Scientist: A lysine on one of the target's strands faces the nanobody's acidic CDR3 loop. The target is a winged helix-turn-helix transcriptional regulator from Treponema parvum.

Its sequence is MDIEKIYNAFREEIPVFTAFSDDERFKLFLRILQAGETGIHVNAVKALSHLSRPAVSHHLKILKTCGLIDFRKSGTKIYYYVSCKDKFSKLKKNLSILSQGIQDTDLEEIASSDEIKEILGSDK

The starting nanobody is QVQLVESGGGLVQAGGSLRLSCAASGSISKIYLMGWYRQAPGKQRELVAAIVSNGNIIYADSVKGRFTLSRDNAKNTVYLQMNSLKPEDTAVYYCNVDSEDDYWGQGTQVTVSS

Co-folded model of the target and the binder:
């Protein structure tokens, strides 16, 4: 397993790691998960939280953008539901790549690798 | 049409218990959520406890472990058992049914004295 695979696996999952790095956002995700496939009305989500309505909306946007939740409309109402099965399948694959790659890797050899230099140079 | 009838509110001392009930009359097609909100004077209405369509029950953090929501097998009736009541639980409690339309009860006052 090479460092390019490790880098790509890590980069692909940064949005998910970011989404779950906030305790209040993770609690909102769990509340939506509890509502099942039908989902929960956005106003009920906001009414459950001690956070301001704009703060809840910001968290919902982050969860939506990273593909962990989605919404459906019923008339004028918006219902959020968890939609992360494909996301978690990809996460499982990428975590296996990260875990195996790190275990198999000589860290001193990687520190001097041309692969790291290439990645860091391409961001210029 | 659908009417929601709440009962069971009242005055109770801190540490006491009350049991609220909400009976829905009429025909409701799909119920996405059925439960209880509360509103204290000058505050926004908050969701206290609700049963969602898959049967899971969601509680606000402020009442978790103290309140228990249940549904009667006769259907369309929910109960909120409120134990270990605190003065901050004082509010008007509203039954809500989230369906294609949004149905609300008239509210029942719960007052918890210290």
């Amino acid at each position: 397993m090479d460092i390019e695979k490790i880098y790509n696996a890590f980069r692909e999952e940064i949005p998910v790691f970011t989404a779950f790095s906030d305790d209040e956002r993770f609690k909102l995700f769990l509340r939506i998960l509890q509502a099942g496939e039908t989902g929960i009305h956005v106003n009920a989500v906001k009414a459950l939280s001690h956070l301001s309505r704009p703060a809840v909306s910001h968290h919902l946007k982050i969860l939506k953008t990273c593909g962990l939740i989605d919404f459906r409309k019923s008339g004028t109402k918006i219902y959020y539901y968890v939609s992360c099965k494909d996301k978690f399948s990809k996460l499982k694959k990428n975590l296996s790549i990260l875990s195996q790659g790190i275990q198999d890797t000589d860290l001193e050899e990687i520190a001097s690798s041309d692969e790291i230099k290439e990645i860091l140079g391409s961001d210029k | 049409q659908v009417q929601l009838v709440e009962s069971g509110g009242g005055l109770v001392q801190a540490g006491g218990s009350l049991r609220l009930s909400c009976a829905a009359s009429g025909s409701i097609s799909k119920i996405y959520l059925m439960g209880w909100y509360r509103q204290a004077p000058g505050k926004q209405r908050e969701l206290v406890a609700a049963i969602v369509s898959n049967g899971n029950i969601i509680y606000a953090d402020s009442v978790k472990g103290r309140f228990t929501l249940s549904r009667d097998n006769a259907k369309n009736t929910v109960y909120l058992q409120m134990n270990s009541l605190k003065p901050e639980d004082t509010a008007v409690y509203y039954c809500n049914v989230d369906s294609e339309d949004d149905y609300w009860g008239q509210g029942t006052q719960v007052t918890v004295s210290s």

How do they meet?

Colleague: That lysine is Lys77, numbering sequentially along each chain rather than by an antibody scheme. The binder's CDR3 meets it and Tyr79, CDR1 covers the target's Thr38 and Ile40, and CDR2 and the framework lie against the target's helices. All structures and binding changes here are computed, with no measurement to confirm them.

Scientist: What happens with Tyr32Phe, Ser53Ala and Asn54Thr in the binder?

Colleague: Predicted affinity rises, making this the best design so far. In CDR1, Phe32 rests on the target's Thr38 and Tyr79, as tyrosine did. In CDR2, Ala53 gives up a hydrogen bond to Thr38 but stays against it, while Thr54 keeps the hydrogen bond to the target's Gln34 backbone and adds contact with Ala35. A less polar fit may help, though no edit can be credited alone.

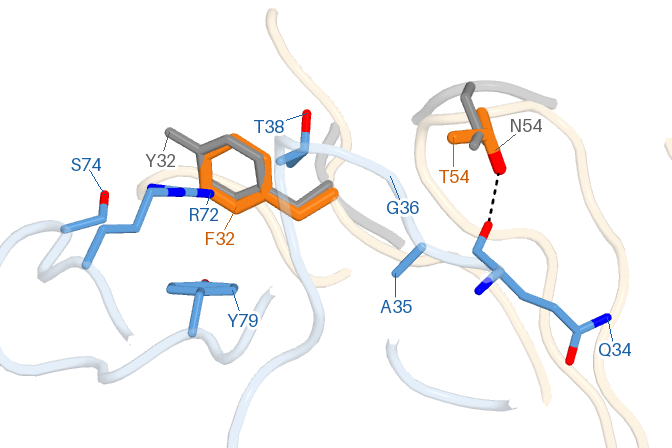
Tyr32Phe and Asn54Thr near the target's Gln34, Ala35, Thr38 and Tyr79, with old side chains gray, new ones orange and target residues blue. Throughout, dashed lines are the polar contacts of just the one model drawn; a bond that most other predictions lack is treated as absent in the text.

Scientist: From there, what about Leu33Ser, Ser99Ala and Asp102Asn?

Colleague: Predicted binding is much weaker, with no reliable pose. Leu33 covered the target's Ile40, Ser99 bonded to Lys77 through its backbone, and Asp102 only grazed that lysine. Alanine keeps the backbone groups, so losing leucine's nonpolar surface is a plausible cause.

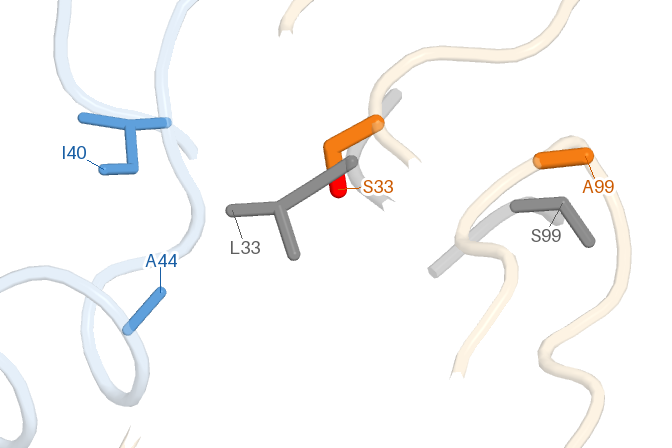
Ser99Ala and Leu33Ser, with the target's Ile40 and Ala44.

Scientist: And Phe32Glu with Asp98Leu?

Colleague: The pair is predicted to destabilize the complex greatly, leaving its geometry uncertain. Asp98 in CDR3 formed a salt bridge with the target's Lys77 and a hydrogen bond with Tyr79, and leucine's side chain can make neither. Glutamate also puts a charge where a ring lay against the target.

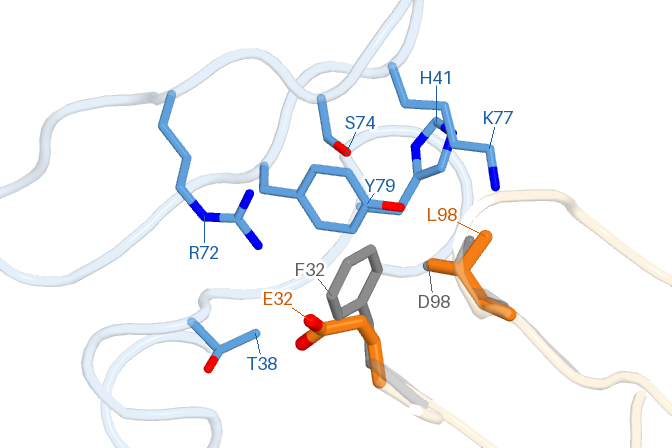
Asp98Leu and Phe32Glu laid onto the earlier pose, near the target's Thr38, Lys77 and Tyr79.

Scientist: The next step combines Tyr59Leu, Asp101Ile and Asp102Gly.

Colleague: Predicted affinity falls sharply, and the binder cannot be placed with confidence. Tyr59 in CDR2 made a backbone hydrogen bond to the target's Arg31, and both aspartates sat by Lys77, Asp101 bonding through its backbone. Removing both charges could lessen the attraction or reshape CDR3.

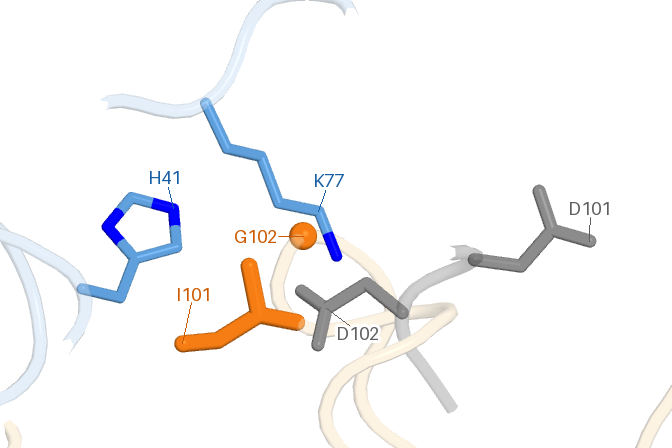
Asp101Ile and Asp102Gly laid onto the earlier pose, beside the target's His41 and Lys77.

Scientist: How do Phe32Thr, Tyr59Glu and Glu100Gln fare?

Colleague: Predicted affinity is about unchanged, so they aren't carried forward. Thr32 still contacts the target's Thr38 and Tyr79, suggesting a ring is optional. Glu59 loses the backbone bond to Arg31, and Gln100 skims Lys77 as glutamate did.

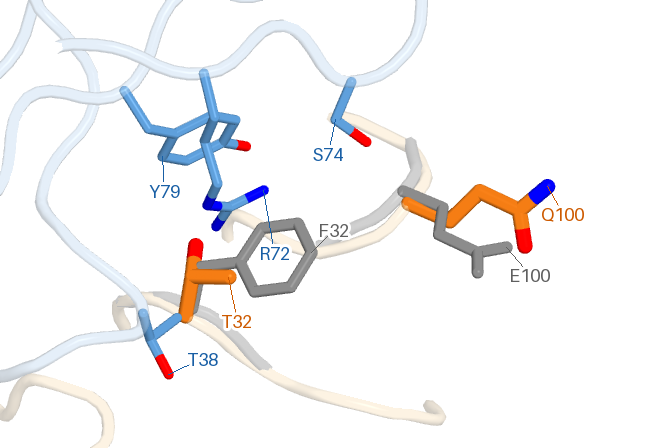
Phe32Thr and Glu100Gln, with the target's Thr38 and Tyr79.

Scientist: What do Asn56Ser, Asp98Trp and Asp102Tyr do?

Colleague: Predicted affinity decreases steeply, and no dependable pose emerges. Asn56 in CDR2 hydrogen-bonded to the target's Gln34 backbone, which the shorter serine may not reach. Bulky rings also replace acids beside Lys77, plausibly crowding the site while removing Asp98's salt bridge.

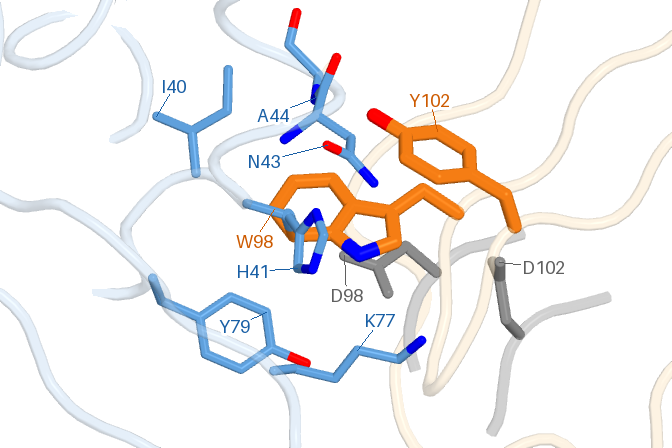
Asp98Trp and Asp102Tyr near the target's His41, Lys77 and Tyr79.

Scientist: What about Ile58Leu with Glu100Gly?

Colleague: They are predicted to stabilize the complex, and this becomes the best design so far. Leu58 in CDR2 lies against the target's Gln34 and Leu48, as isoleucine did, and Gly100 brushes Lys77 and Tyr79. The binder's Asp102 gains a salt bridge to Lys77, while Ser99 loses its backbone bond there and Asp61 loses a salt bridge to the target's Lys27. Glycine may let CDR3 settle differently, or leucine may fit more snugly.

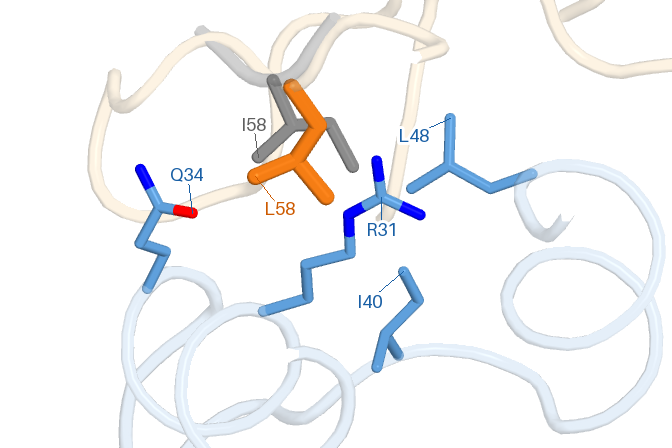
Ile58Leu among the target's Arg31, Gln34, Ile40 and Leu48.

Scientist: On that design, what of Lys30Glu, Val52Ala and Leu58Asp?

Colleague: Predicted binding is far weaker, and the arrangement is uncertain. Lys30 in CDR1 hardly met the target's Thr38, but Val52 in CDR2 covered its Ala35, and Leu58 its Leu48. Shrinking one nonpolar side chain and charging the other probably spoils that packing.

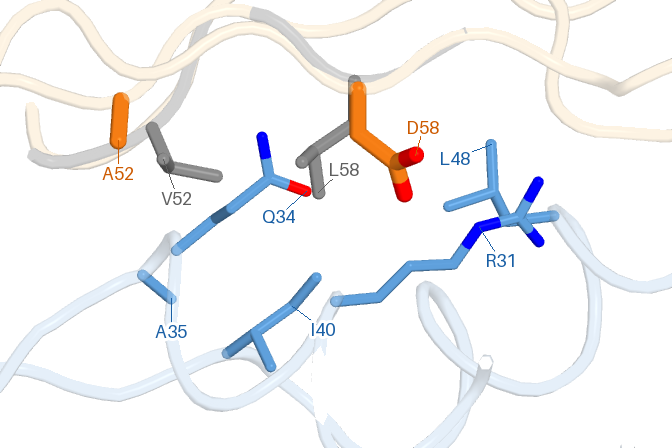
Leu58Asp and Val52Ala laid onto the earlier pose, by the target's Gln34, Ala35 and Leu48.

Scientist: And Thr54Ile with Leu58Tyr?

Colleague: Predicted affinity drops a long way, without a trustworthy pose. Isoleucine lacks threonine's hydroxyl, the likely partner of the target's Gln34 backbone. Tyrosine may also be too large for leucine's place between Gln34 and Leu48.

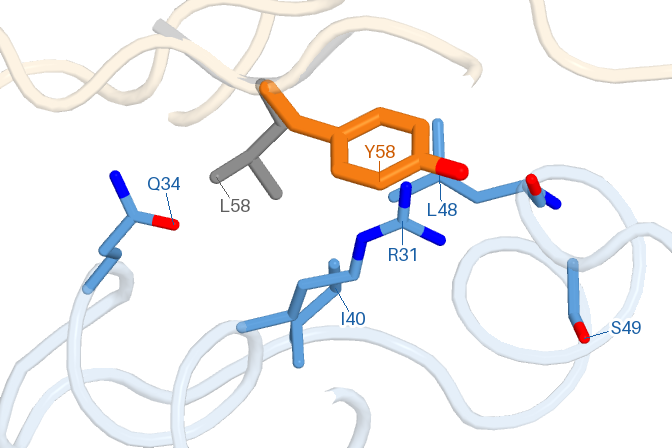
Leu58Tyr laid onto the earlier pose, near the target's Gln34, Ile40 and Leu48.

Scientist: How about Thr54Tyr, Leu58Ile and Tyr59Val?

Colleague: These are predicted to destabilize the complex severely, and the binder's placement is unclear. Isoleucine at 58 was accommodated earlier, so suspicion falls on the others. A ring at 54 may not fit against the target's Gln34 and Ala35, and valine could shift the backbone that bonded to Arg31.

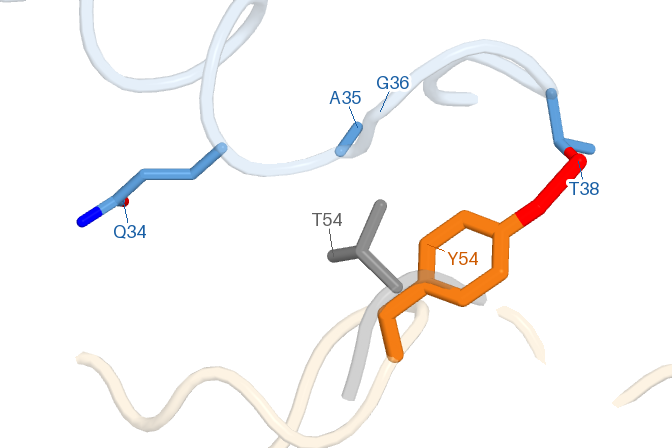
Thr54Tyr beside the target's Gln34, Ala35 and Thr38.

Scientist: What comes of Ala53His and Tyr59Phe?

Colleague: Predicted affinity decreases markedly. His53 still touches the target's Thr38, but the binder's Thr54 loses contact with Ala35, and Phe59 lacks the backbone bond to Arg31. A new backbone bond from Gly100 to Lys77 doesn't compensate. Since step five tolerated losing the Arg31 bond, histidine's bulk may be displacing CDR2.

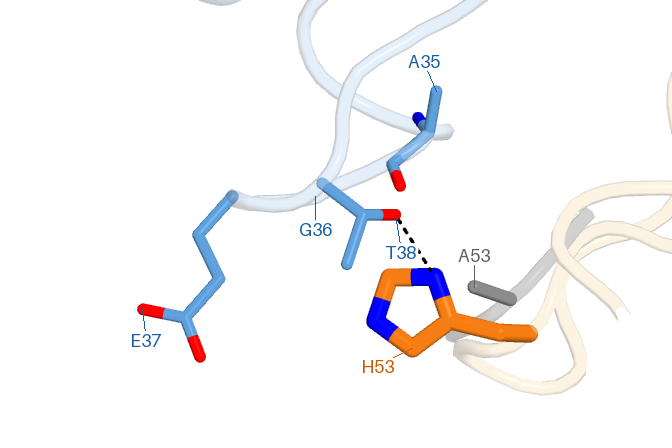
Ala53His next to the target's Ala35, Gly36 and Thr38.

Scientist: And Leu33Met, Asn56Ala and Asp101Tyr?

Colleague: Predicted binding is weaker. Met33 contacts the target's Ala44 instead of Ile40, and Ala56 stays against Gln34 but loses the hydrogen bond to its backbone. Position 101 only skims Lys77 before and after, so the other two edits seem likelier causes.

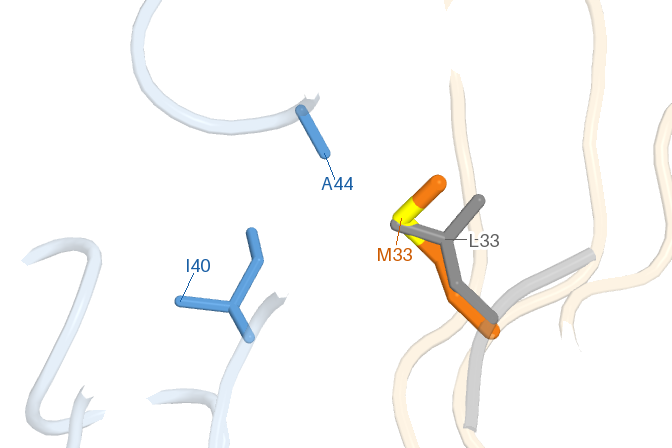
Leu33Met with the target's Ile40 and Ala44.

Scientist: What about Lys30Arg together with Asp102Lys?

Colleague: Predicted affinity falls substantially. Arg30 gains a hydrogen bond to the target's Thr38, and Gly100 a backbone bond to Lys77. However, Lys102 lies against the target's His41, the salt bridges from positions 98 and 102 to Lys77 disappear, and Thr54 leaves Ala35. Repulsion between the lysines is a reasonable explanation.

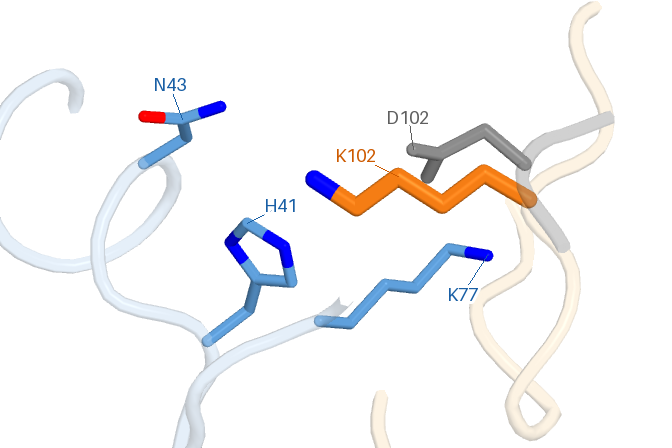
Asp102Lys near the target's His41, Asn43 and Lys77.

Scientist: How does the step with Ile57Met, Leu58Tyr and Tyr59Arg turn out?

Colleague: Predicted binding is much weaker, with the pose in doubt. Ile57 in CDR2 scarcely reached the target's Gln34. Tyrosine may again crowd leucine's place, and arginine brings positive charge near the target's Arg31.

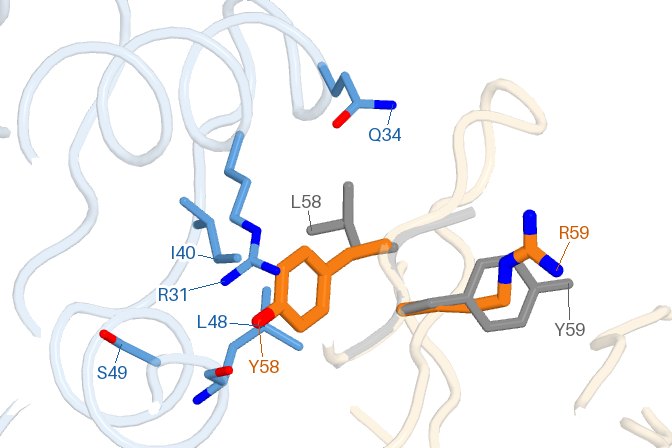
Leu58Tyr and Tyr59Arg laid onto the earlier pose, by the target's Arg31, Gln34 and Leu48.

Scientist: And Phe32Val with Asp102Ile?

Colleague: Predicted affinity holds roughly steady, and the best design so far stays. Val32 keeps contact with the target's Thr38 and Tyr79. Both salt bridges to Lys77 go, but Ile102 nestles against His41 and Lys77, and Gly100 gains a backbone bond to that lysine. These contacts apparently can stand in for the charge pairs.

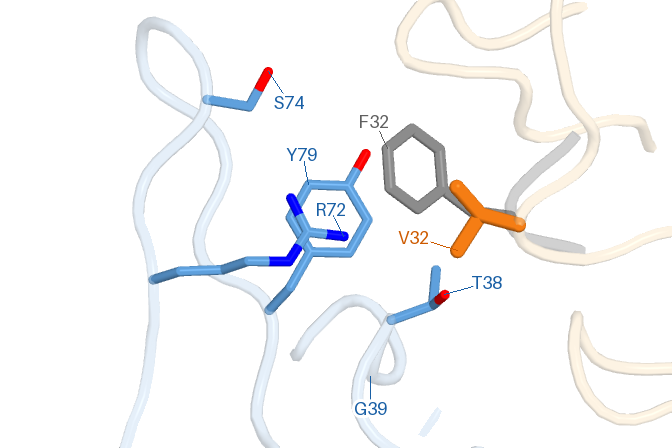
Phe32Val near the target's Thr38 and Tyr79.

Scientist: What do Leu33Lys and Tyr59His give?

Colleague: They are predicted to destabilize the complex strongly. His59 retains the backbone bond to the target's Arg31, but Lys33 trades Ile40 for Ala44, and the framework's Arg45 loses a backbone bond to the target's Arg53. A charge probably suits that nonpolar patch poorly.

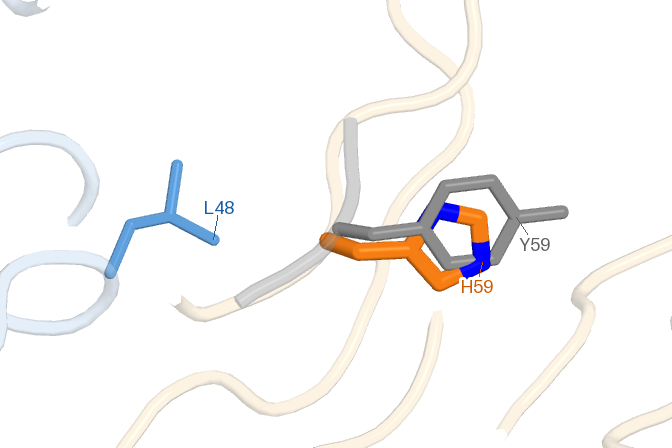
Tyr59His with the target's Leu48.

Scientist: And Ile57Asn with Asp98Asn?

Colleague: Predicted affinity falls steeply, and no convincing pose remains. Ile57 had little contact, whereas Asp98 engaged the target's Lys77 and Tyr79. Asparagine keeps the size but removes the charge. That may matter, although step fifteen tolerated losing the salt bridge, so the contacts don't fully explain this.

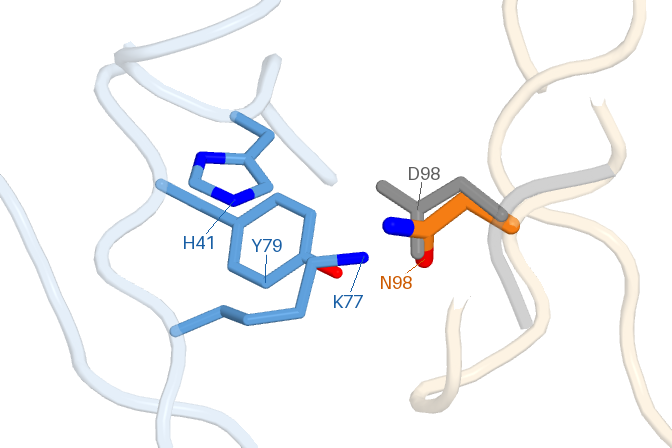
Asp98Asn laid onto the earlier pose, near the target's His41, Lys77 and Tyr79.

Scientist: Which design is best overall?

Colleague: The one from step seven, carrying Tyr32Phe, Ser53Ala, Asn54Thr, Ile58Leu and Glu100Gly. Its predicted binding is far stronger than the starting design's, and its interface is modelled with confidence.

Its sequence is QVQLVESGGGLVQAGGSLRLSCAASGSISKIFLMGWYRQAPGKQRELVAAIVATGNILYADSVKGRFTLSRDNAKNTVYLQMNSLKPEDTAVYYCNVDSGDDYWGQGTQVTVSS

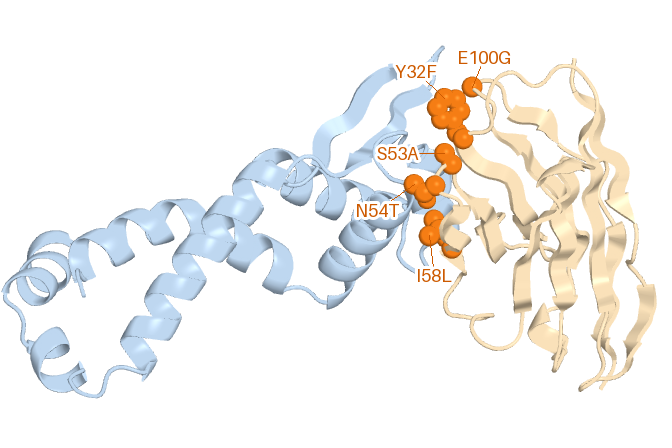
The whole final complex, with the target pale blue, the binder pale orange and side chains that differ from the start as orange spheres.

Scientist: So what does this target want from a binder?

Colleague: The predictions favor compact nonpolar side chains bordered by polar contacts, though every step mixed edits, so individual preferences are inferred. They favor the binder's Leu33 on the target's Ile40, Val52 on Ala35, a small residue at 53 on Thr38, and Leu58 against Gln34 and Leu48. Position 32 accepts several uncharged side chains.

Among polar contacts, they favor the binder's Thr54 and Asn56 bonding to the target's Gln34 backbone, and Asp98 beside Lys77 and Tyr79, with aspartate or isoleucine at 102. The unedited framework contributes too, with Tyr37 and Leu47 on the target's Ala47, and Asp61 paired with its Arg31.

The predictions disfavor designs that replace Leu33 or Asp98, put rings at 53, 54 or 58, place a charge at 58, or bring a lysine at 102 close to the target's Lys77.